# Nanobody variants against a ParE-like toxin

The target is a ParE-like toxin domain-containing protein from a bacterial type II toxin-antitoxin system.

Target sequence: MTHRLAQRPAFKRAYKRLHPNQREAVNDAIRTILADPASGEEKKGDLAGVRVFKFDCIHQTFLLAYTRDDALCTLLSLGPHENFYRDLKG

Starting nanobody, numbered sequentially along the chain: ELQLVESGGGLVQAGGSLTVSCAASGFTSWVASEHWSRQAPGKERELVATIQILGDPKYADTVKGRFTISRDNAKNTLYLQMNSLKPEDTAMYYCARKTLGRRSTTYWGQGTQVTVSG

Backbone model:
Amino acid sequence: MTHRLAQRPAFKRAYKRLHPNQREAVNDAIRTILADPASGEEKKGDLAGVRVFKFDCIHQTFLLAYTRDDALCTLLSLGPHENFYRDLKG
Amino acid sequence: ELQLVESGGGLVQAGGSLTVSCAASGFTSWVASEHWSRQAPGKERELVATIQILGDPKYADTVKGRFTISRDNAKNTLYLQMNSLKPEDTAMYYCARKTLGRRSTTYWGQGTQVTVSG
């Protein structure tokens, strides 16, 4: 069984715009999410099924939205707290 | 049984190209990173190319522009495409996989020999 990390286009674009040290902080956050399934806050309502992980990204609070099951983790979006949920909800 | 098996090494003339492969089997944990390292006779093992969990691959300065690391997820296989080979690239090439979990563990393959003549 092969574990798979997938990325949605919004996440890809956000990640690509980051500086290298910010990307390393995001990679650390992803490693935490994958190592500990109880990470990220499970969301309700409009975002049911989505988890959001909050972390420090070079002196700025970032949020990472994802879904996860045993073998698949899908990275949905990434960014600073401002407007994060508005963008996620569409 | 967790295994990494390298193949594709051989003798090649300077200026030539070669692809080495690393087939992974038995792994059930998340992968933190994968890389190729090499060790020439009488020298220490050196990192050649890395694929991290995300982002662009990283390369040693000595191979940038000549080597390309890639992964075929369907085949669970890591590749190293080596172009414009030089005698200095002669080494045993090893793949490695670092896993995620309570204890992060690095697994190594047995190596495949690449010899560049001329």

All structures and binding effects here are computed rather than measured.

## Step 1: L54Y

Should we worry that L54Y might wreck binding? Yes, binding is predicted to worsen.

In the binder's CDR2, Leu54 nestles against target Leu5, Gln7, Phe11, Tyr15 and Ile30. The tyrosine variant cannot be placed reliably, perhaps because its ring is too bulky for this mostly nonpolar patch. The starting design remains the template, the best so far.

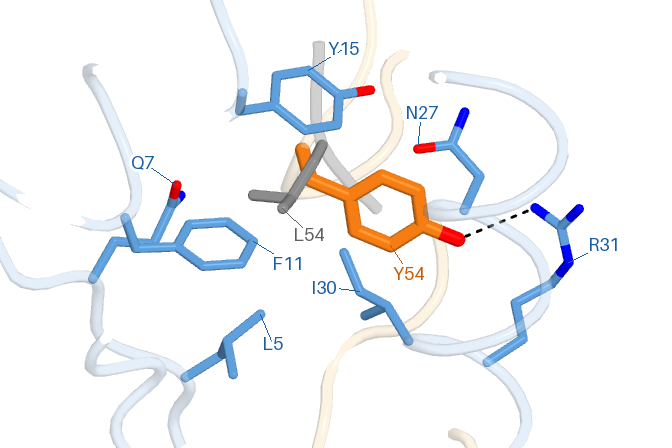
L54Y, with the old side chain gray, the new one orange, and target residues including Leu5, Phe11 and Tyr15 blue. In every panel, a dashed line is a polar contact in that particular model; only those that persist from model to model count as bonds in the text.

## Step 2: F27V

Is binding tighter, looser or the same with F27V? Tighter, by prediction.

Phe27 in CDR1 only grazes target Met1, and valine makes no lasting contact. Next door, binder Thr28 trades a hydrogen bond with target His3 for one to Met1's backbone, while binder Trp30 loses touch with target Leu5. The benefit may come indirectly, from the loop resettling. F27V joins the template.

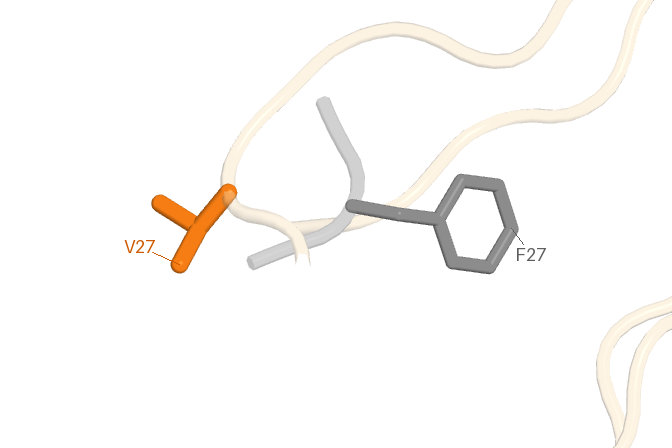
F27V, with no target residue close enough to draw.

## Step 3: L100I

What happens to affinity when L100I is introduced? Predicted affinity holds about steady.

Leu100 in CDR3 rests against target Arg31 and Leu34. Isoleucine, similarly sized and equally greasy, keeps both contacts and reaches Ala35 without clear benefit. The template keeps leucine.

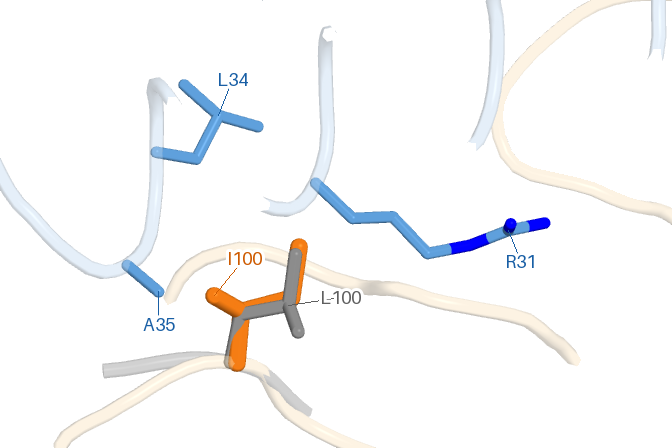
L100I beside target Arg31, Leu34 and Ala35.

## Step 4: A32L and P57T

Is pairing A32L with P57T cause for concern? No, it is expected to enhance binding.

Ala32 in CDR1 brushes target Arg31, and leucine also brushes Leu34. Position 57 in CDR2 makes no stable contact either way. Elsewhere, binder Asp56 gains a hydrogen bond to target Tyr15 and a salt bridge to Arg23, and binder Leu54 reaches target Leu75. Binder Thr28, Ile53 and Leu100 let go of target Met1, Ile30 and Arg31, respectively.

Removing proline may let CDR2 settle better, but neither mutation can be credited alone. Both enter the template.

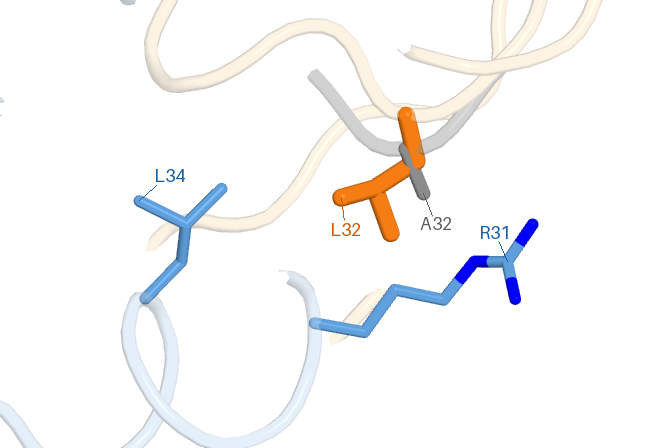
A32L beside target Arg31 and Leu34.

## Step 5: L100H

What is the verdict on L100H: tighter, looser or the same? Looser, as modelled.

Binder Leu100 now lies against Leu34 and Ala35 on a target helix. Histidine loses that contact, probably because its polar ring suits these nonpolar residues poorly. The template stands.

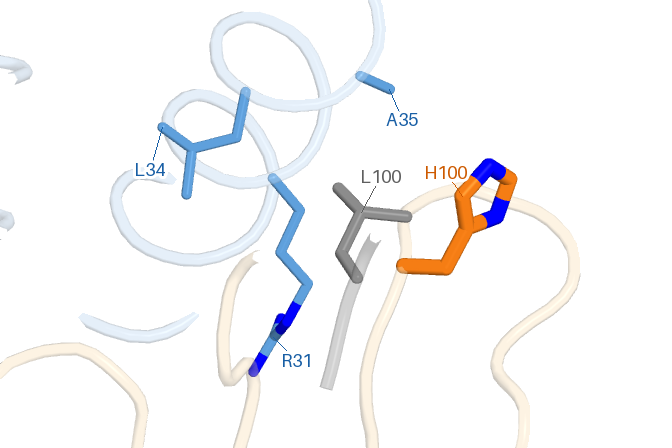
L100H with target Arg31, Leu34 and Ala35.

## Step 6: S29N and W30L

How does affinity respond to S29N plus W30L? Computed affinity falls.

In CDR1, Ser29 skims target His3, while Trp30 spreads across His3, Arg4, Leu34, Arg68, Ala71, Leu72 and Cys73. The variant docks differently: Asn29 meets target Tyr15, and Leu30 forms a backbone hydrogen bond to Tyr15 while touching target Asn27, Ile30 and Arg31. Losing the large ring may unseat the binder, though this step cannot separate the mutations. Neither is kept.

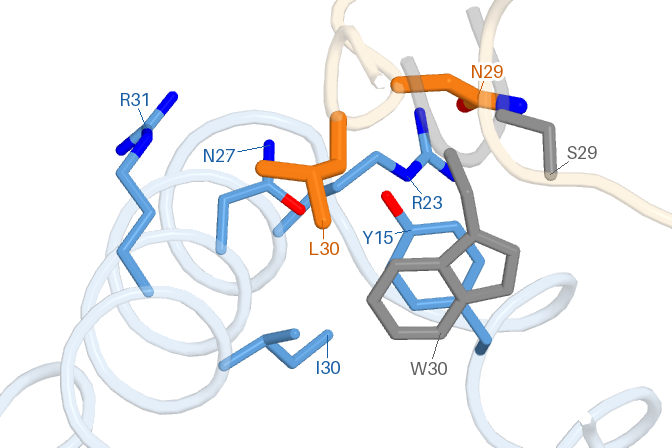
W30L and S29N near target Tyr15, Asn27, Ile30 and Arg31, with the old binder laid onto the new pose.

## Step 7: S29Q

Should we fear for binding with S29Q? No, the prediction leaves binding about where it was.

The longer glutamine forms a hydrogen bond to target His3, and binder Trp30 regains target Leu5. The new bond may merely replace one with water, for little net gain. The template keeps serine.

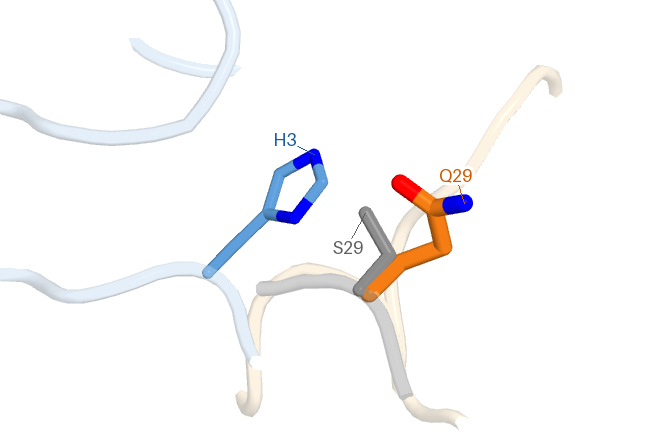
S29Q beside target His3.

## Step 8: D56M

Does D56M leave binding tighter, looser or unchanged? Looser, the prediction says.

Methionine leans on target Arg23 and Glu24 but gives up binder Asp56's salt bridge to Arg23 and hydrogen bond to Tyr15. Nonpolar contact apparently cannot replace these polar partnerships, and aspartate stays.

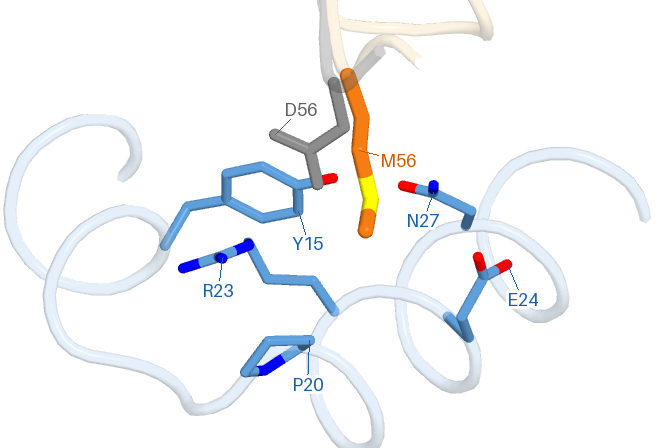
D56M with target Tyr15, Arg23 and Glu24.

## Step 9: W30I

What does W30I do to affinity? Predicted affinity falls sharply.

Binder Trp30 spans the target's N-terminal segment, Leu34 and the region from Arg68 to Cys73. With isoleucine, no dependable binding arrangement emerges, plausibly because a small branched chain cannot cover the same surface. The template is unchanged.

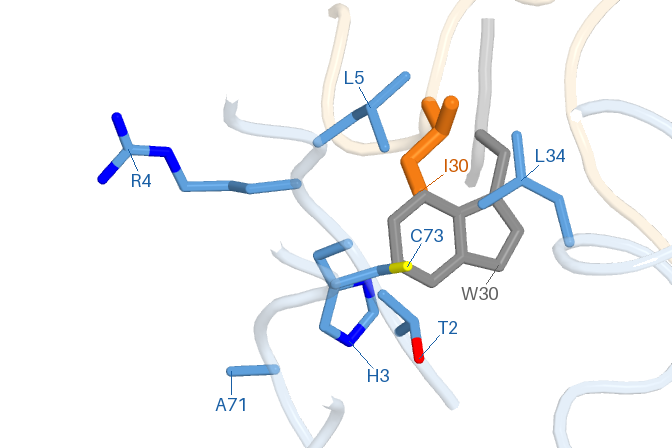
W30I among target His3, Arg4, Leu34, Ala71 and Cys73.

## Step 10: L32R and L100F

Should L32R together with L100F worry us? Yes, binding is predicted to worsen greatly.

Binder Leu32 sits lightly against target Arg31 and Leu34, and binder Leu100 covers Leu34 and Ala35. The variant's placement is uncertain. Arginine might repel Arg31 and phenylalanine might crowd the helix, so either or both could be responsible. Both are dropped.

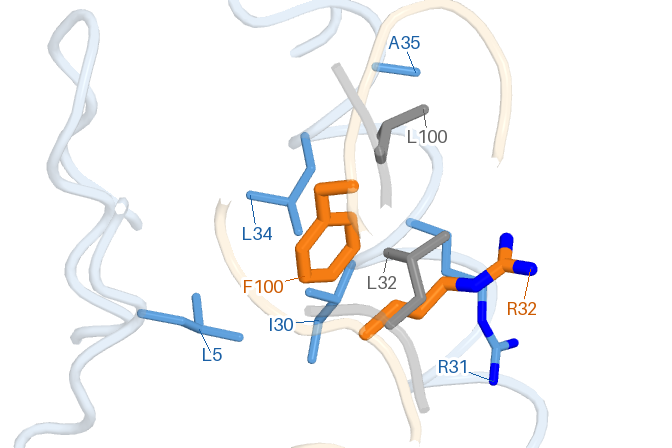
L100F and L32R laid onto the earlier design's pose, near target Arg31, Leu34 and Ala35.

## Step 11: L100N

Tighter, looser or the same with L100N? Looser, as computed.

Asparagine keeps contact with target Ala35 but swaps leucine's packing against target Leu34 for a hydrogen bond to its backbone. Alongside the histidine and isoleucine results, this suggests that nonpolar contact matters more here. Leucine stays.

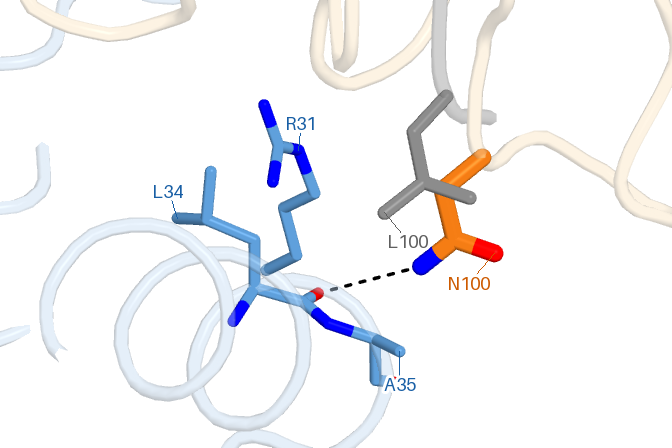
L100N beside target Arg31, Leu34 and Ala35.

## Step 12: S104E

Where does affinity go with S104E? It is predicted to rise.

Ser104 in CDR3 has no persistent contact, whereas glutamate just reaches target Arg31. Attraction between opposite charges is a plausible reason, although no salt bridge is seen. S104E joins the template.

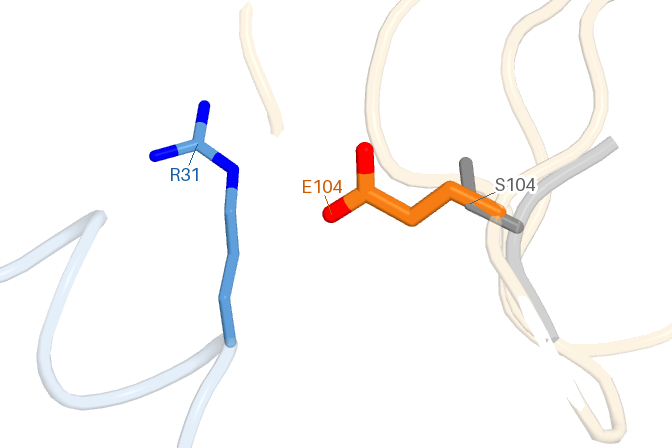
S104E beside target Arg31.

## Step 13: I53D

Is there reason to worry about I53D? Yes, modelled binding becomes far weaker.

Ile53 in CDR2 presses against target Leu5 and Asn27. The aspartate variant finds no convincing fit, probably because burying a charge beside Leu5 is costly. The template keeps isoleucine.

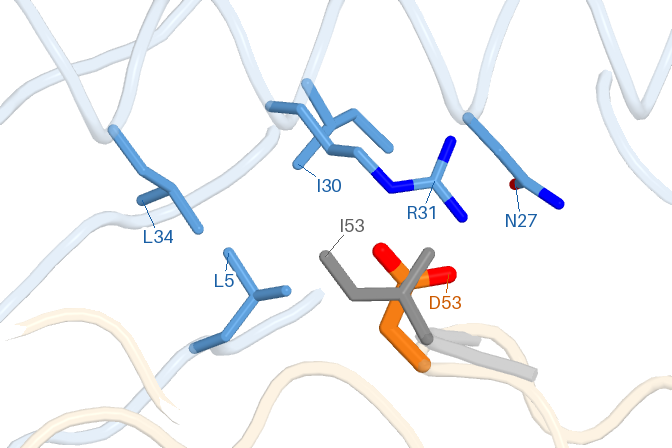
I53D laid onto the earlier design's pose, near target Leu5, Asn27 and Ile30.

## Step 14: W30L

Is W30L alone tighter, looser or the same? Much looser, by prediction.

Without binder Trp30's broad contact, running from target His3 across Leu34 to Cys73, the complex has no trustworthy geometry. Leucine fares like isoleucine, suggesting that being hydrophobic is not enough. Tryptophan stays.

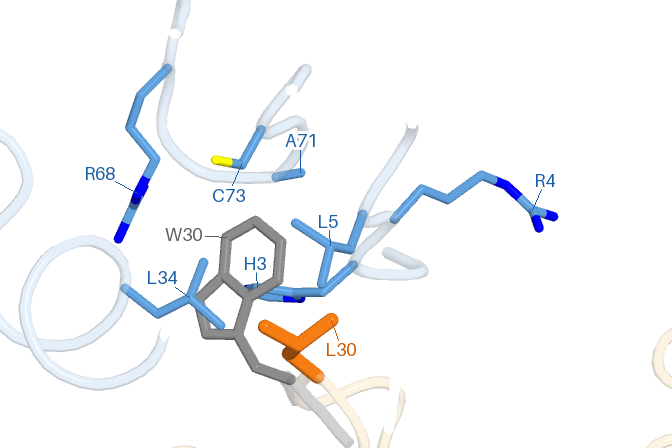
W30L laid onto the earlier design's pose, near target His3, Leu34 and Cys73.

## Step 15: L32F

What happens to affinity with L32F? Computed affinity drops steeply.

Binder Leu32 now rests on target Arg31, and phenylalanine does too, while binder Asp56 adds packing against target Tyr15. These contacts do not explain the loss. The template keeps leucine.

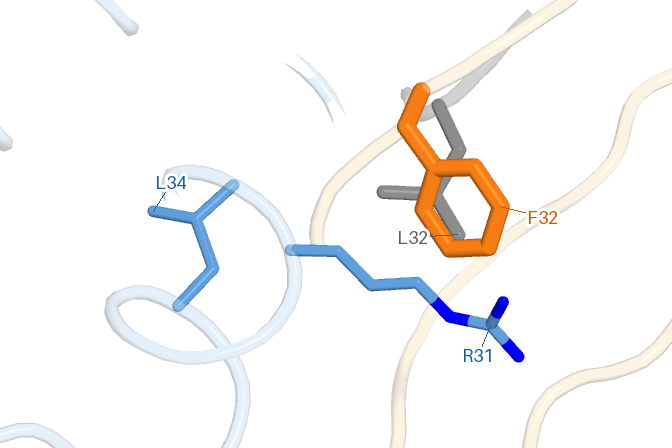
L32F beside target Arg31 and Leu34.

## Step 16: W30Q

Should we worry that W30Q might spoil binding? Yes, binding is expected to weaken greatly.

Of binder Trp30's partners, glutamine retains only target Leu34. Binder Asp56 gains packing against target Tyr15, but that apparently cannot offset trading a broad ring for a slim polar chain. The mutation is not kept.

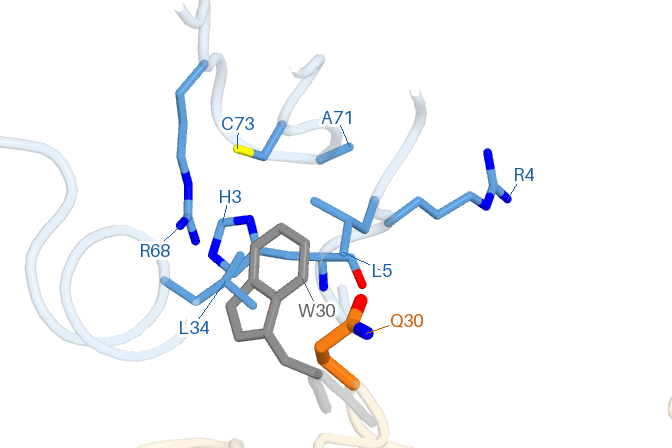
W30Q among target His3, Arg4, Leu34 and Cys73.

## The best-ranked design

The template from step 12 ranks highest. It carries F27V, A32L, P57T and S104E, and its predicted binding is far better than the start's, with a confidently modelled interface.

Final sequence: ELQLVESGGGLVQAGGSLTVSCAASGVTSWVLSEHWSRQAPGKERELVATIQILGDTKYADTVKGRFTISRDNAKNTLYLQMNSLKPEDTAMYYCARKTLGRRETTYWGQGTQVTVSG

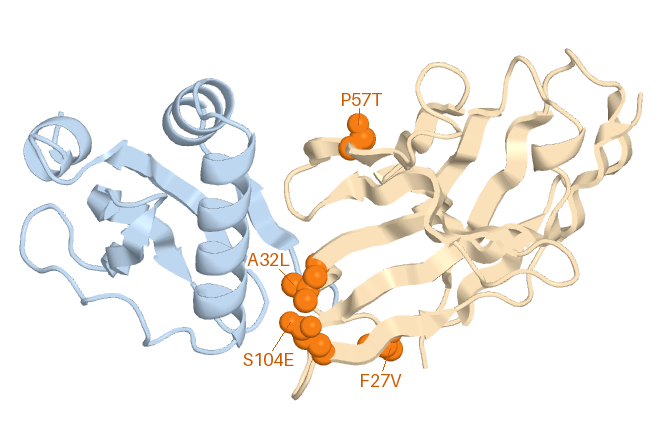
The final complex, with the target pale blue, the binder pale orange and side chains that differ from the start as orange spheres.

## What this target wants from a binder

The predictions favor a nonpolar core built on binder Trp30, for which isoleucine, leucine and glutamine are all much poorer substitutes. Around it they favor medium-sized aliphatic side chains: Ile53 by target Leu5, Leu54 by target Phe11 and Tyr15, and leucine or isoleucine at 100 by target Leu34 and Ala35.

At the edges, they favor complementary charges, with binder Asp56 paired to target Arg23 and binder Glu104 near target Arg31. Target Glu24 also takes a hydrogen bond from binder Gln52 and a salt bridge from binder Lys58, though neither position is varied here. Binder Val27 is preferred to phenylalanine, and Leu32 and Thr57 are supported as a pair.

Besides replacing Trp30, the predictions argue against aromatic bulk at binder positions 32 and 54, a negative charge at 53, polar side chains at 100, and giving up the acid at 56.